# Designing a minibinder against a TY-Chap N-terminal domain-containing protein

The target is a TY-Chap N-terminal domain-containing protein from Actinomycetes.

Target sequence: MTEWAQLSTGLAAEMMRLGAGSVLRIGEDRTESPRFAQLRQLDDRIWAELVGDRWLGLEARAGAEGARILSAAGWQPPDADHADNWWVEWSWPLSSARYRALAAMIVEGLRDAFGIVDPAALTYAAWDESDGNRPLDLPALGLTRQN

Starting binder sequence: MSKKEKKKKELRKYMNKLKDEAYEKAKEEAGYDISDPETVDNFIDISAALLIEVKKKVKEKEKELNK

Every structure and outcome here is a computed prediction, and none comes from a measurement.

## The second helix and the loop before it

Problem: Ser47, in the binder's second helix, rests against target Met16. What happens with tyrosine in place of Ser47?

Solution: Predicted affinity falls sharply. The variant has no reliable modelled pose, so its contacts cannot be read, but a large ring may not fit where serine sits. The starting design remains the parent, the best design so far and the basis for the next mutation.

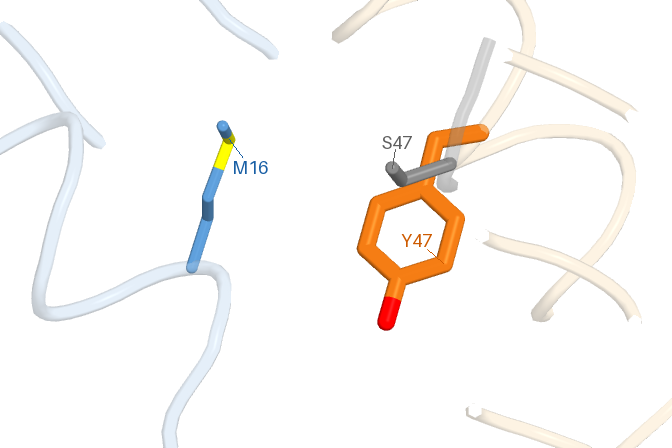
Tyrosine in place of binder Ser47 near target Met16, with the old side chain gray, the new one orange and the target blue. Only one of the repeated predictions is pictured each time, with dashes for its possible hydrogen bonds; only those that persist from model to model count as bonds in the text.

Problem: Ile34, in the binder's loop, touches target Ala140. How does leucine in place of Ile34 fare?

Solution: Predicted affinity is about the same. Leucine also reaches Ala140, which suggests that this contact does not depend on how the side chain branches. The parent keeps isoleucine.

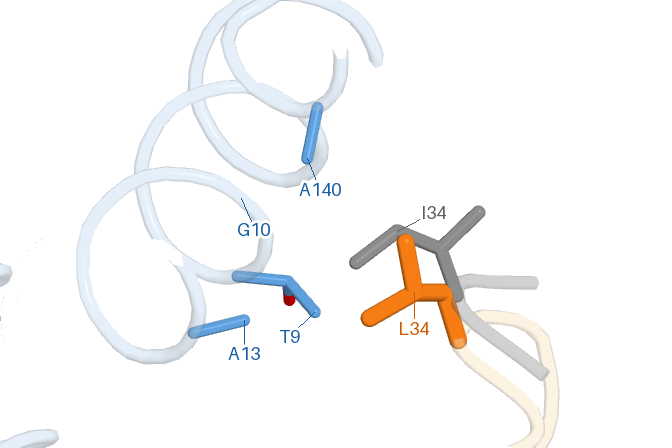
Leucine in place of binder Ile34, with target Thr9, Gly10, Ala13 and Ala140.

Problem: Binder Ile44 lies against target Ala12, Met16, Ser96 and Tyr99. What is the effect of valine in place of Ile44?

Solution: The mutation is expected to reduce affinity and is dropped. Valine, one carbon smaller, loses target Ala12, while binder Ile34, Pro37 and Val40 lose contacts too. Isoleucine probably fills this largely nonpolar hollow more completely.

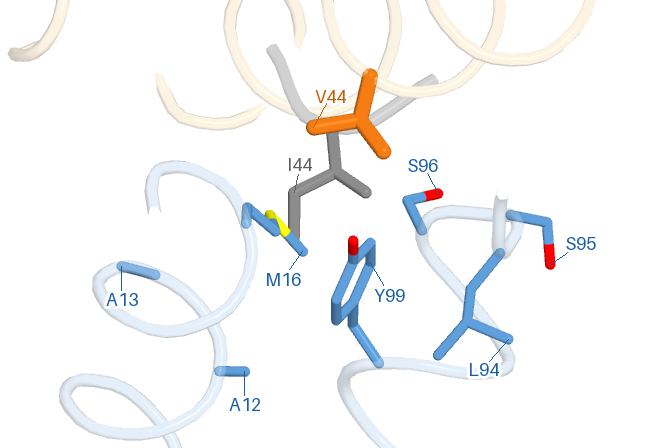
Valine in place of binder Ile44, with target residues including Ala12, Met16, Ser96 and Tyr99.

## Binder position 15 and target Trp92

Problem: Met15, in the binder's first helix, leans on target Trp92. What does histidine in place of Met15 do?

Solution: This variant is predicted to bind more weakly, so methionine stays. Histidine makes no lasting contact with the target. Its rigid, polar ring is probably a poorer partner for the tryptophan here than a nonpolar chain.

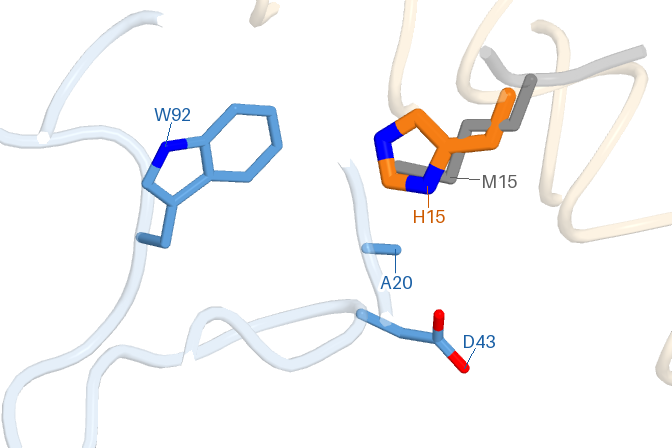
Histidine in place of binder Met15, with target Ala20, Asp43 and Trp92.

Problem: And what about leucine in place of Met15, facing the same target Trp92?

Solution: Predicted affinity rises greatly, and this variant becomes the parent. Leucine touches target Asp43 as well as Trp92. Binder Asn16 and Ile52 gain packing against target Ala20 and Pro93, respectively, although binder Pro37 and Val40 lose contacts. A branched nonpolar side chain likely fits this spot more snugly, and it has less flexibility to give up on binding than methionine.

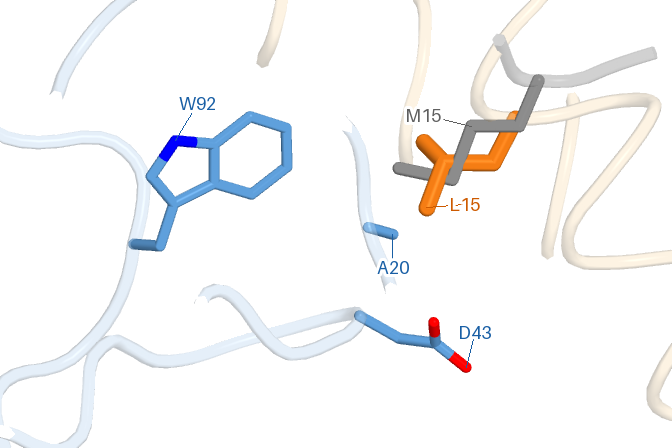
Leucine in place of binder Met15, with target Ala20, Asp43 and Trp92.

Problem: Binder Leu15 now sits against target Asp43 and Trp92. What follows from alanine in place of Leu15?

Solution: The variant is predicted to bind much more weakly, and leucine is retained. Alanine holds neither contact, and the packing gained by binder Asn16 and Ile52 disappears. The position seems to need nonpolar bulk that a methyl group cannot supply.

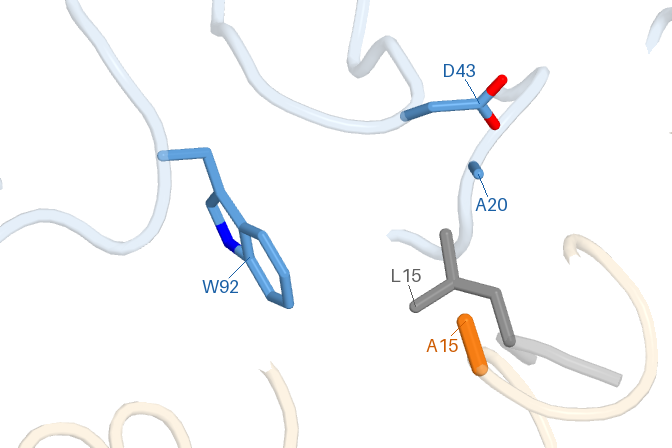
Alanine in place of binder Leu15, with target Ala20, Asp43 and Trp92.

## The loop and its flanking helices

Problem: Back in the binder's loop, Ile34 still meets target Ala140. Does methionine in place of Ile34 make a difference?

Solution: Predicted affinity hardly moves, and the parent is unchanged. Methionine has no persistent contact with the target. Together with the leucine variant, this suggests that the touch on Ala140 contributes little.

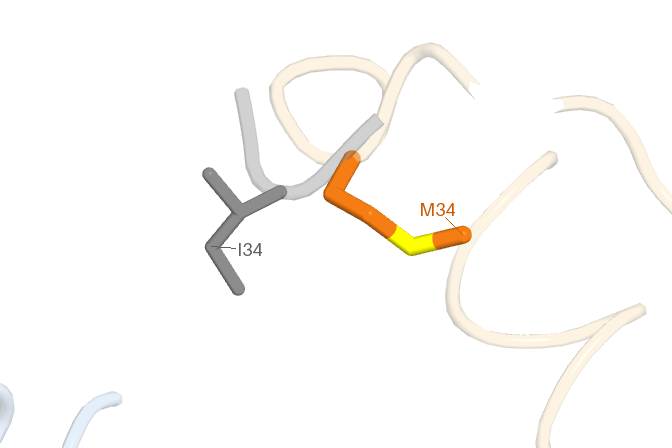
Methionine in place of binder Ile34, with the old binder laid onto the new pose and no target residue drawn.

Problem: Binder Phe43 covers target Met16 and Arg17. What comes of aspartate in place of Phe43?

Solution: The mutation is expected to reduce affinity greatly and is discarded. The binder shifts, and its new aspartate finds no steady partner. Binder Asp20 and Glu24 form salt bridges with target Arg17, but binder Ile44 leaves target Tyr99. The new charge pairs apparently cannot make up for the lost aromatic surface and the disturbed packing.

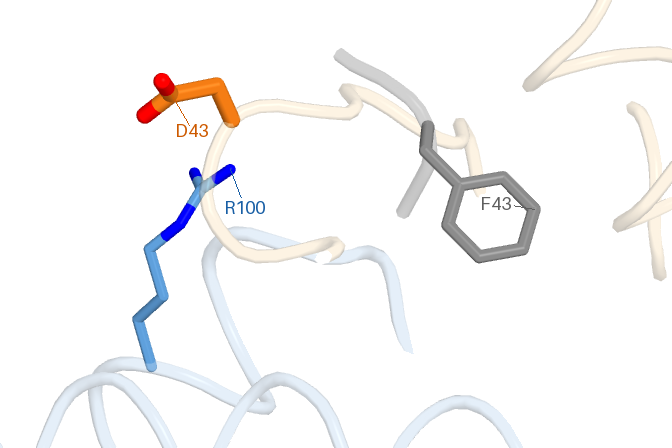
Aspartate in place of binder Phe43, with the old binder laid onto the new pose and target Arg100 drawn.

Problem: Binder Arg12 forms a salt bridge with target Asp43, hydrogen-bonds to target Ser130 and lies along target Ala20 and Gly21. How does alanine in place of Arg12 compare?

Solution: Predicted affinity falls steeply, so arginine stays. Alanine keeps none of these contacts, and binder Asn16 loses its packing on target Ala20. Arginine's reach and positive charge probably both help to anchor the first helix, though this variant cannot separate the two.

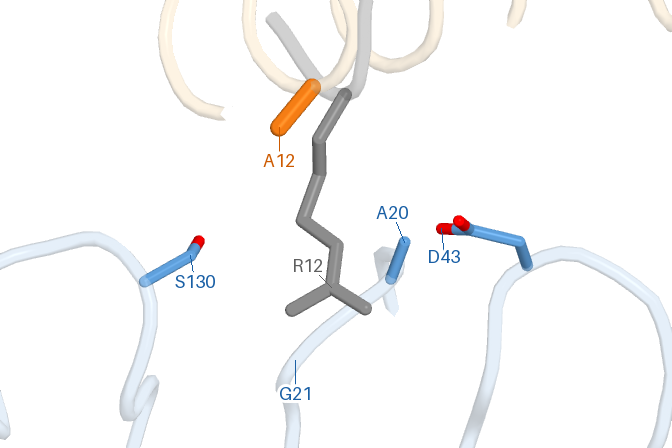
Alanine in place of binder Arg12, with target Ala20, Gly21, Asp43 and Ser130.

Problem: In this parent, binder Ser47 only grazes target Met16. What results from proline in place of Ser47?

Solution: Much weaker binding is predicted, and the variant is set aside. Proline has no stable target contact, and binder Ile34, Asp41 and Phe43 also lose packing. Lacking a backbone NH, proline likely distorts the second helix. Taken with the tyrosine variant, this points to a site for a small residue that a helix can accommodate.

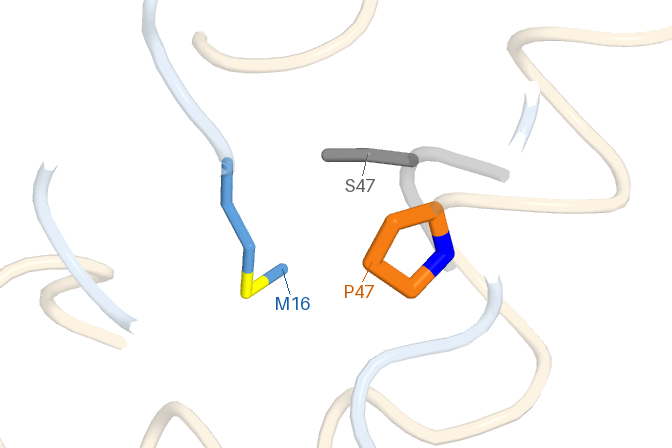
Proline in place of binder Ser47, beside target Met16.

## Facing the target from Met16 to Ala20

Problem: Binder Lys19 hydrogen-bonds to the backbone of target Leu18 and rests on target Trp92. What happens with glutamate in place of Lys19?

Solution: A large fall in affinity is predicted, and lysine is kept. The variant yields no trustworthy pose, so any explanation rests on the parent. Lysine can donate a hydrogen bond to a backbone carbonyl and interact favorably with an aromatic ring, roles that a negative carboxylate is unlikely to fill.

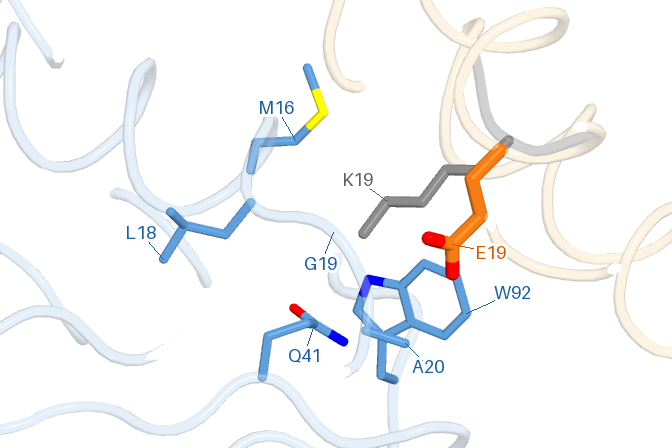
Glutamate in place of binder Lys19, with the variant laid onto the earlier pose near target Met16, Leu18, Gly19, Ala20, Gln41 and Trp92.

Problem: Binder Tyr23 touches target Met16 and Arg17 and hydrogen-bonds to the Met16 backbone. What changes with phenylalanine in place of Tyr23?

Solution: The variant is predicted to bind about as tightly as the parent, which stays. Phenylalanine keeps target Arg17 but loses both the hydrogen bond and the packing with Met16. The hydroxyl seems dispensable, perhaps because its bond merely replaces one with water.

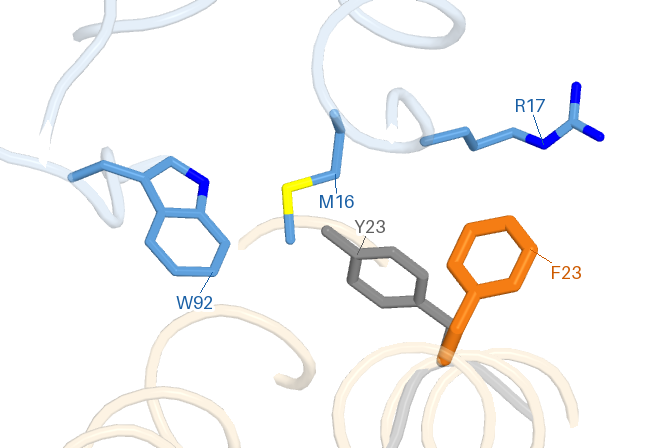
Phenylalanine in place of binder Tyr23, with target Met16, Arg17 and Trp92.

Problem: Binder Asn16 nestles against target Gly19 and Ala20, hydrogen-bonding to the Ala20 backbone. What is the effect of aspartate in place of Asn16?

Solution: This mutation is expected to reduce affinity substantially and is not carried forward. Aspartate makes no steady contact, and binder Arg12 and Leu15 lose some of their packing. The two side chains are nearly the same shape, so the likely cause is the exchange of a hydrogen-bond donor for a negative charge close to the target backbone.

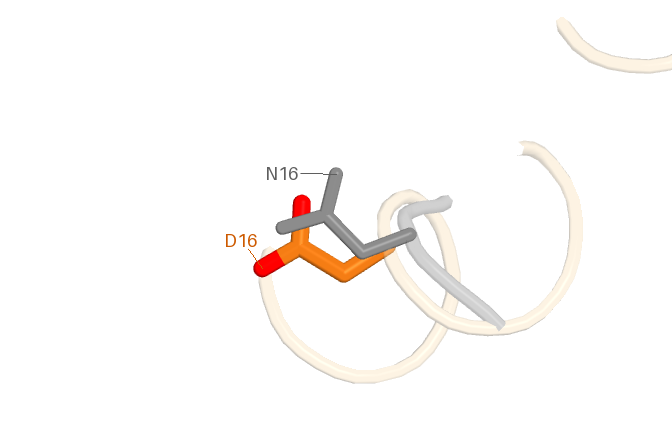
Aspartate in place of binder Asn16, with the old binder laid onto the new pose and no target residue drawn.

Problem: Binder Leu51 sits on target Trp92 and Pro93. How does lysine in place of Leu51 fare?

Solution: Predicted affinity stays roughly level, and leucine remains. Lysine keeps both contacts and hydrogen-bonds to the backbone of target Met16, while binder Tyr23 loses its bond to that residue. The carbon chain of lysine probably stands in for leucine, with the hydrogen bonds amounting to an even trade.

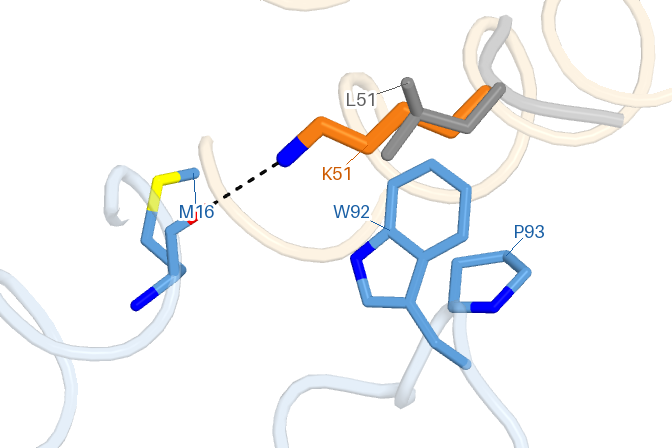
Lysine in place of binder Leu51, with target Met16, Trp92 and Pro93.

## The target's Trp92 to Arg100 stretch and its neighbors

Problem: Binder Asp45 touches target Ser96 and hydrogen-bonds to its side chain and backbone. What does glutamate in place of Asp45 do?

Solution: The mutation is expected to enhance affinity, and the variant becomes the parent. Glutamate gives up the backbone bond but still bonds to the Ser96 side chain, and it forms a salt bridge with target Arg100. Binder Ile34, Val40 and Asp41 gain contacts, while binder Tyr23 lets go of target Met16. The extra methylene probably brings the charge within reach of the arginine, and glutamate also tends to suit helices better than aspartate.

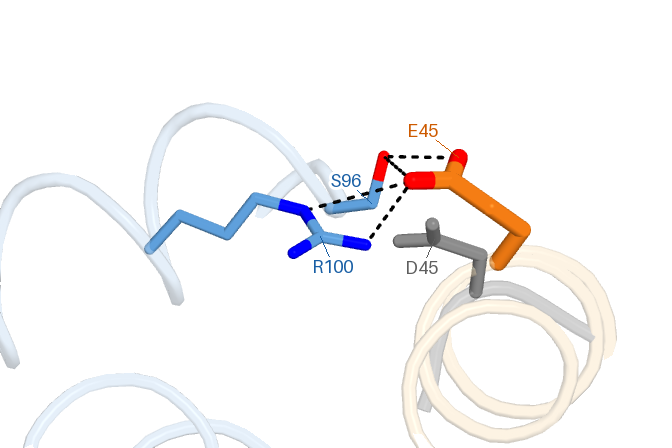
Glutamate in place of binder Asp45, with the old binder laid onto the new pose and target Ser96 and Arg100 drawn.

Problem: Binder Lys55 lies across target Trp92 and Pro93. What comes of arginine in place of Lys55?

Solution: No real change in affinity is predicted, so the parent stands. Arginine keeps both contacts and also touches target Asp44. It forms no salt bridge there, which may be why the extra reach brings no gain.

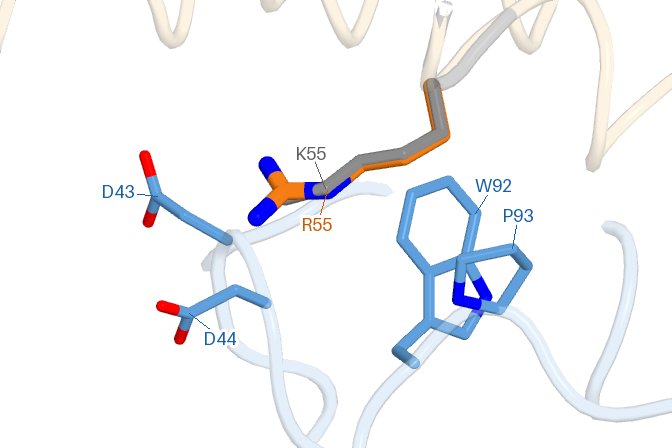
Arginine in place of binder Lys55, with target Asp43, Asp44, Trp92 and Pro93.

Problem: And what about phenylalanine in place of Lys55, over the same target Trp92 and Pro93?

Solution: Again the variant is predicted to bind much as the parent does, and lysine stays. The ring meets the same target residues. This position appears to supply surface for packing, with no need for a positive charge.

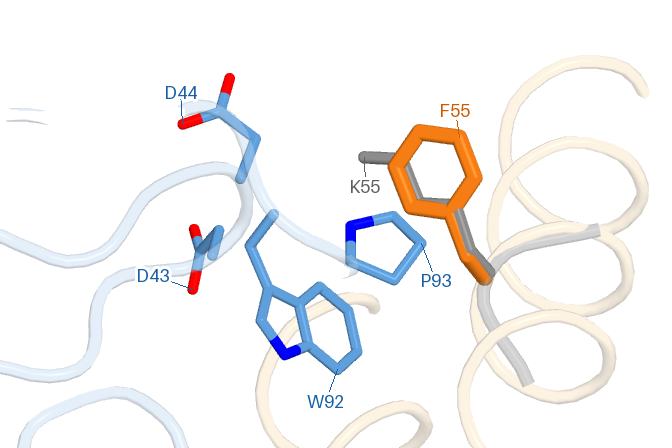
Phenylalanine in place of binder Lys55, with target Asp43, Asp44, Trp92 and Pro93.

Problem: In the current parent, binder Tyr23 touches only target Arg17. What follows from glutamine in place of Tyr23?

Solution: Predicted affinity is essentially unchanged, and tyrosine is retained. Glutamine keeps Arg17 and hydrogen-bonds to the backbone of target Met16, while binder Lys27 comes near the like charge of Arg17. Given the phenylalanine variant as well, neither the ring nor the hydrogen bond seems essential.

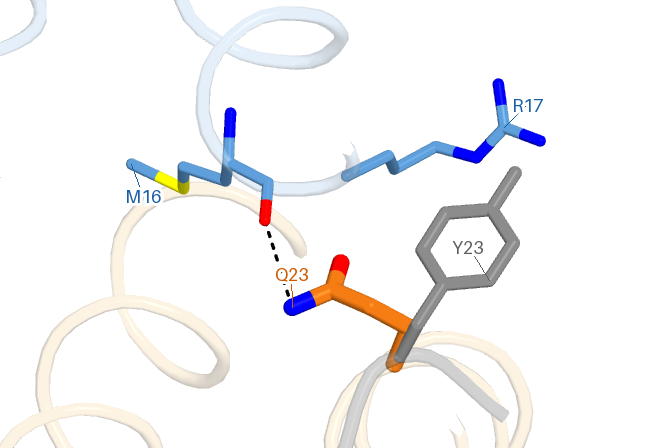
Glutamine in place of binder Tyr23, with target Met16 and Arg17.

Problem: Binder Lys19 still bonds to the backbone of target Leu18 and rests on target Trp92. How does arginine in place of Lys19 compare?

Solution: The two are predicted to bind about equally, so the parent keeps lysine. Arginine preserves both interactions and adds target Gly19 and Gln41, while binder Leu51 loses target Met16 and Tyr99. Set beside the glutamate variant, this suggests that a long, positive hydrogen-bond donor matters more than which one it is.

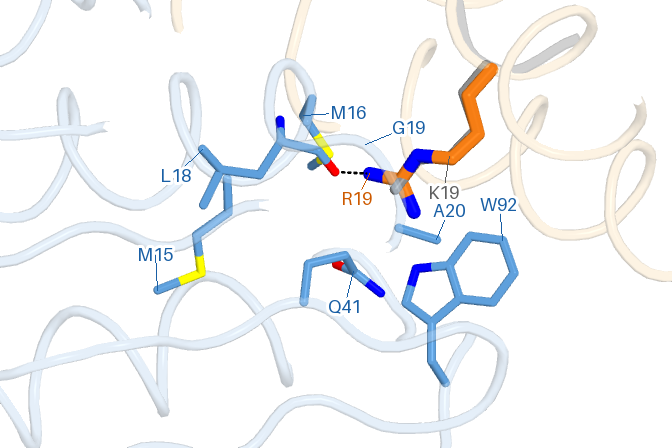
Arginine in place of binder Lys19, with target residues including Leu18, Gly19, Gln41 and Trp92.

## What the target wants from a binder

The best design carries leucine in place of Met15 and glutamate in place of Asp45. It is predicted to bind much more tightly than the starting design, and its interface is modelled with confidence.

Final binder sequence: MSKKEKKKKELRKYLNKLKDEAYEKAKEEAGYDISDPETVDNFIEISAALLIEVKKKVKEKEKELNK

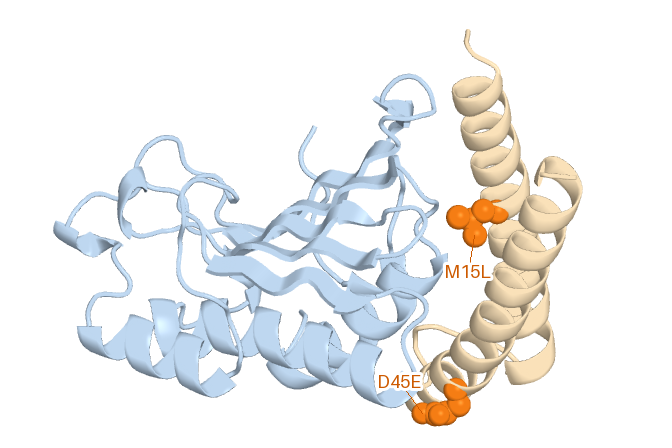
The whole final complex, with the target pale blue, the binder pale orange and the side chains that differ from the start as orange spheres.

On the binder's first helix, the predictions favor arginine at 12 to pair with target Asp43, leucine at 15 against target Trp92, and the neutral amide of asparagine at 16 for the backbone of target Ala20. Position 19 suits lysine or arginine, bonded to the backbone of target Leu18.

On the second helix, they favor phenylalanine at 43 and isoleucine at 44, over the target helix that bears Ala13 and Met16. Glutamate at 45 reaches target Ser96 and Arg100, and a small serine suits 47. Binder positions 23, 34, 51 and 55 tolerate the replacements tried, without a predicted gain.

The predictions argue against negative charge at binder positions 16, 19 and 43, trimming the side chains at 12, 15 or 44, histidine at 15, and tyrosine or proline at 47.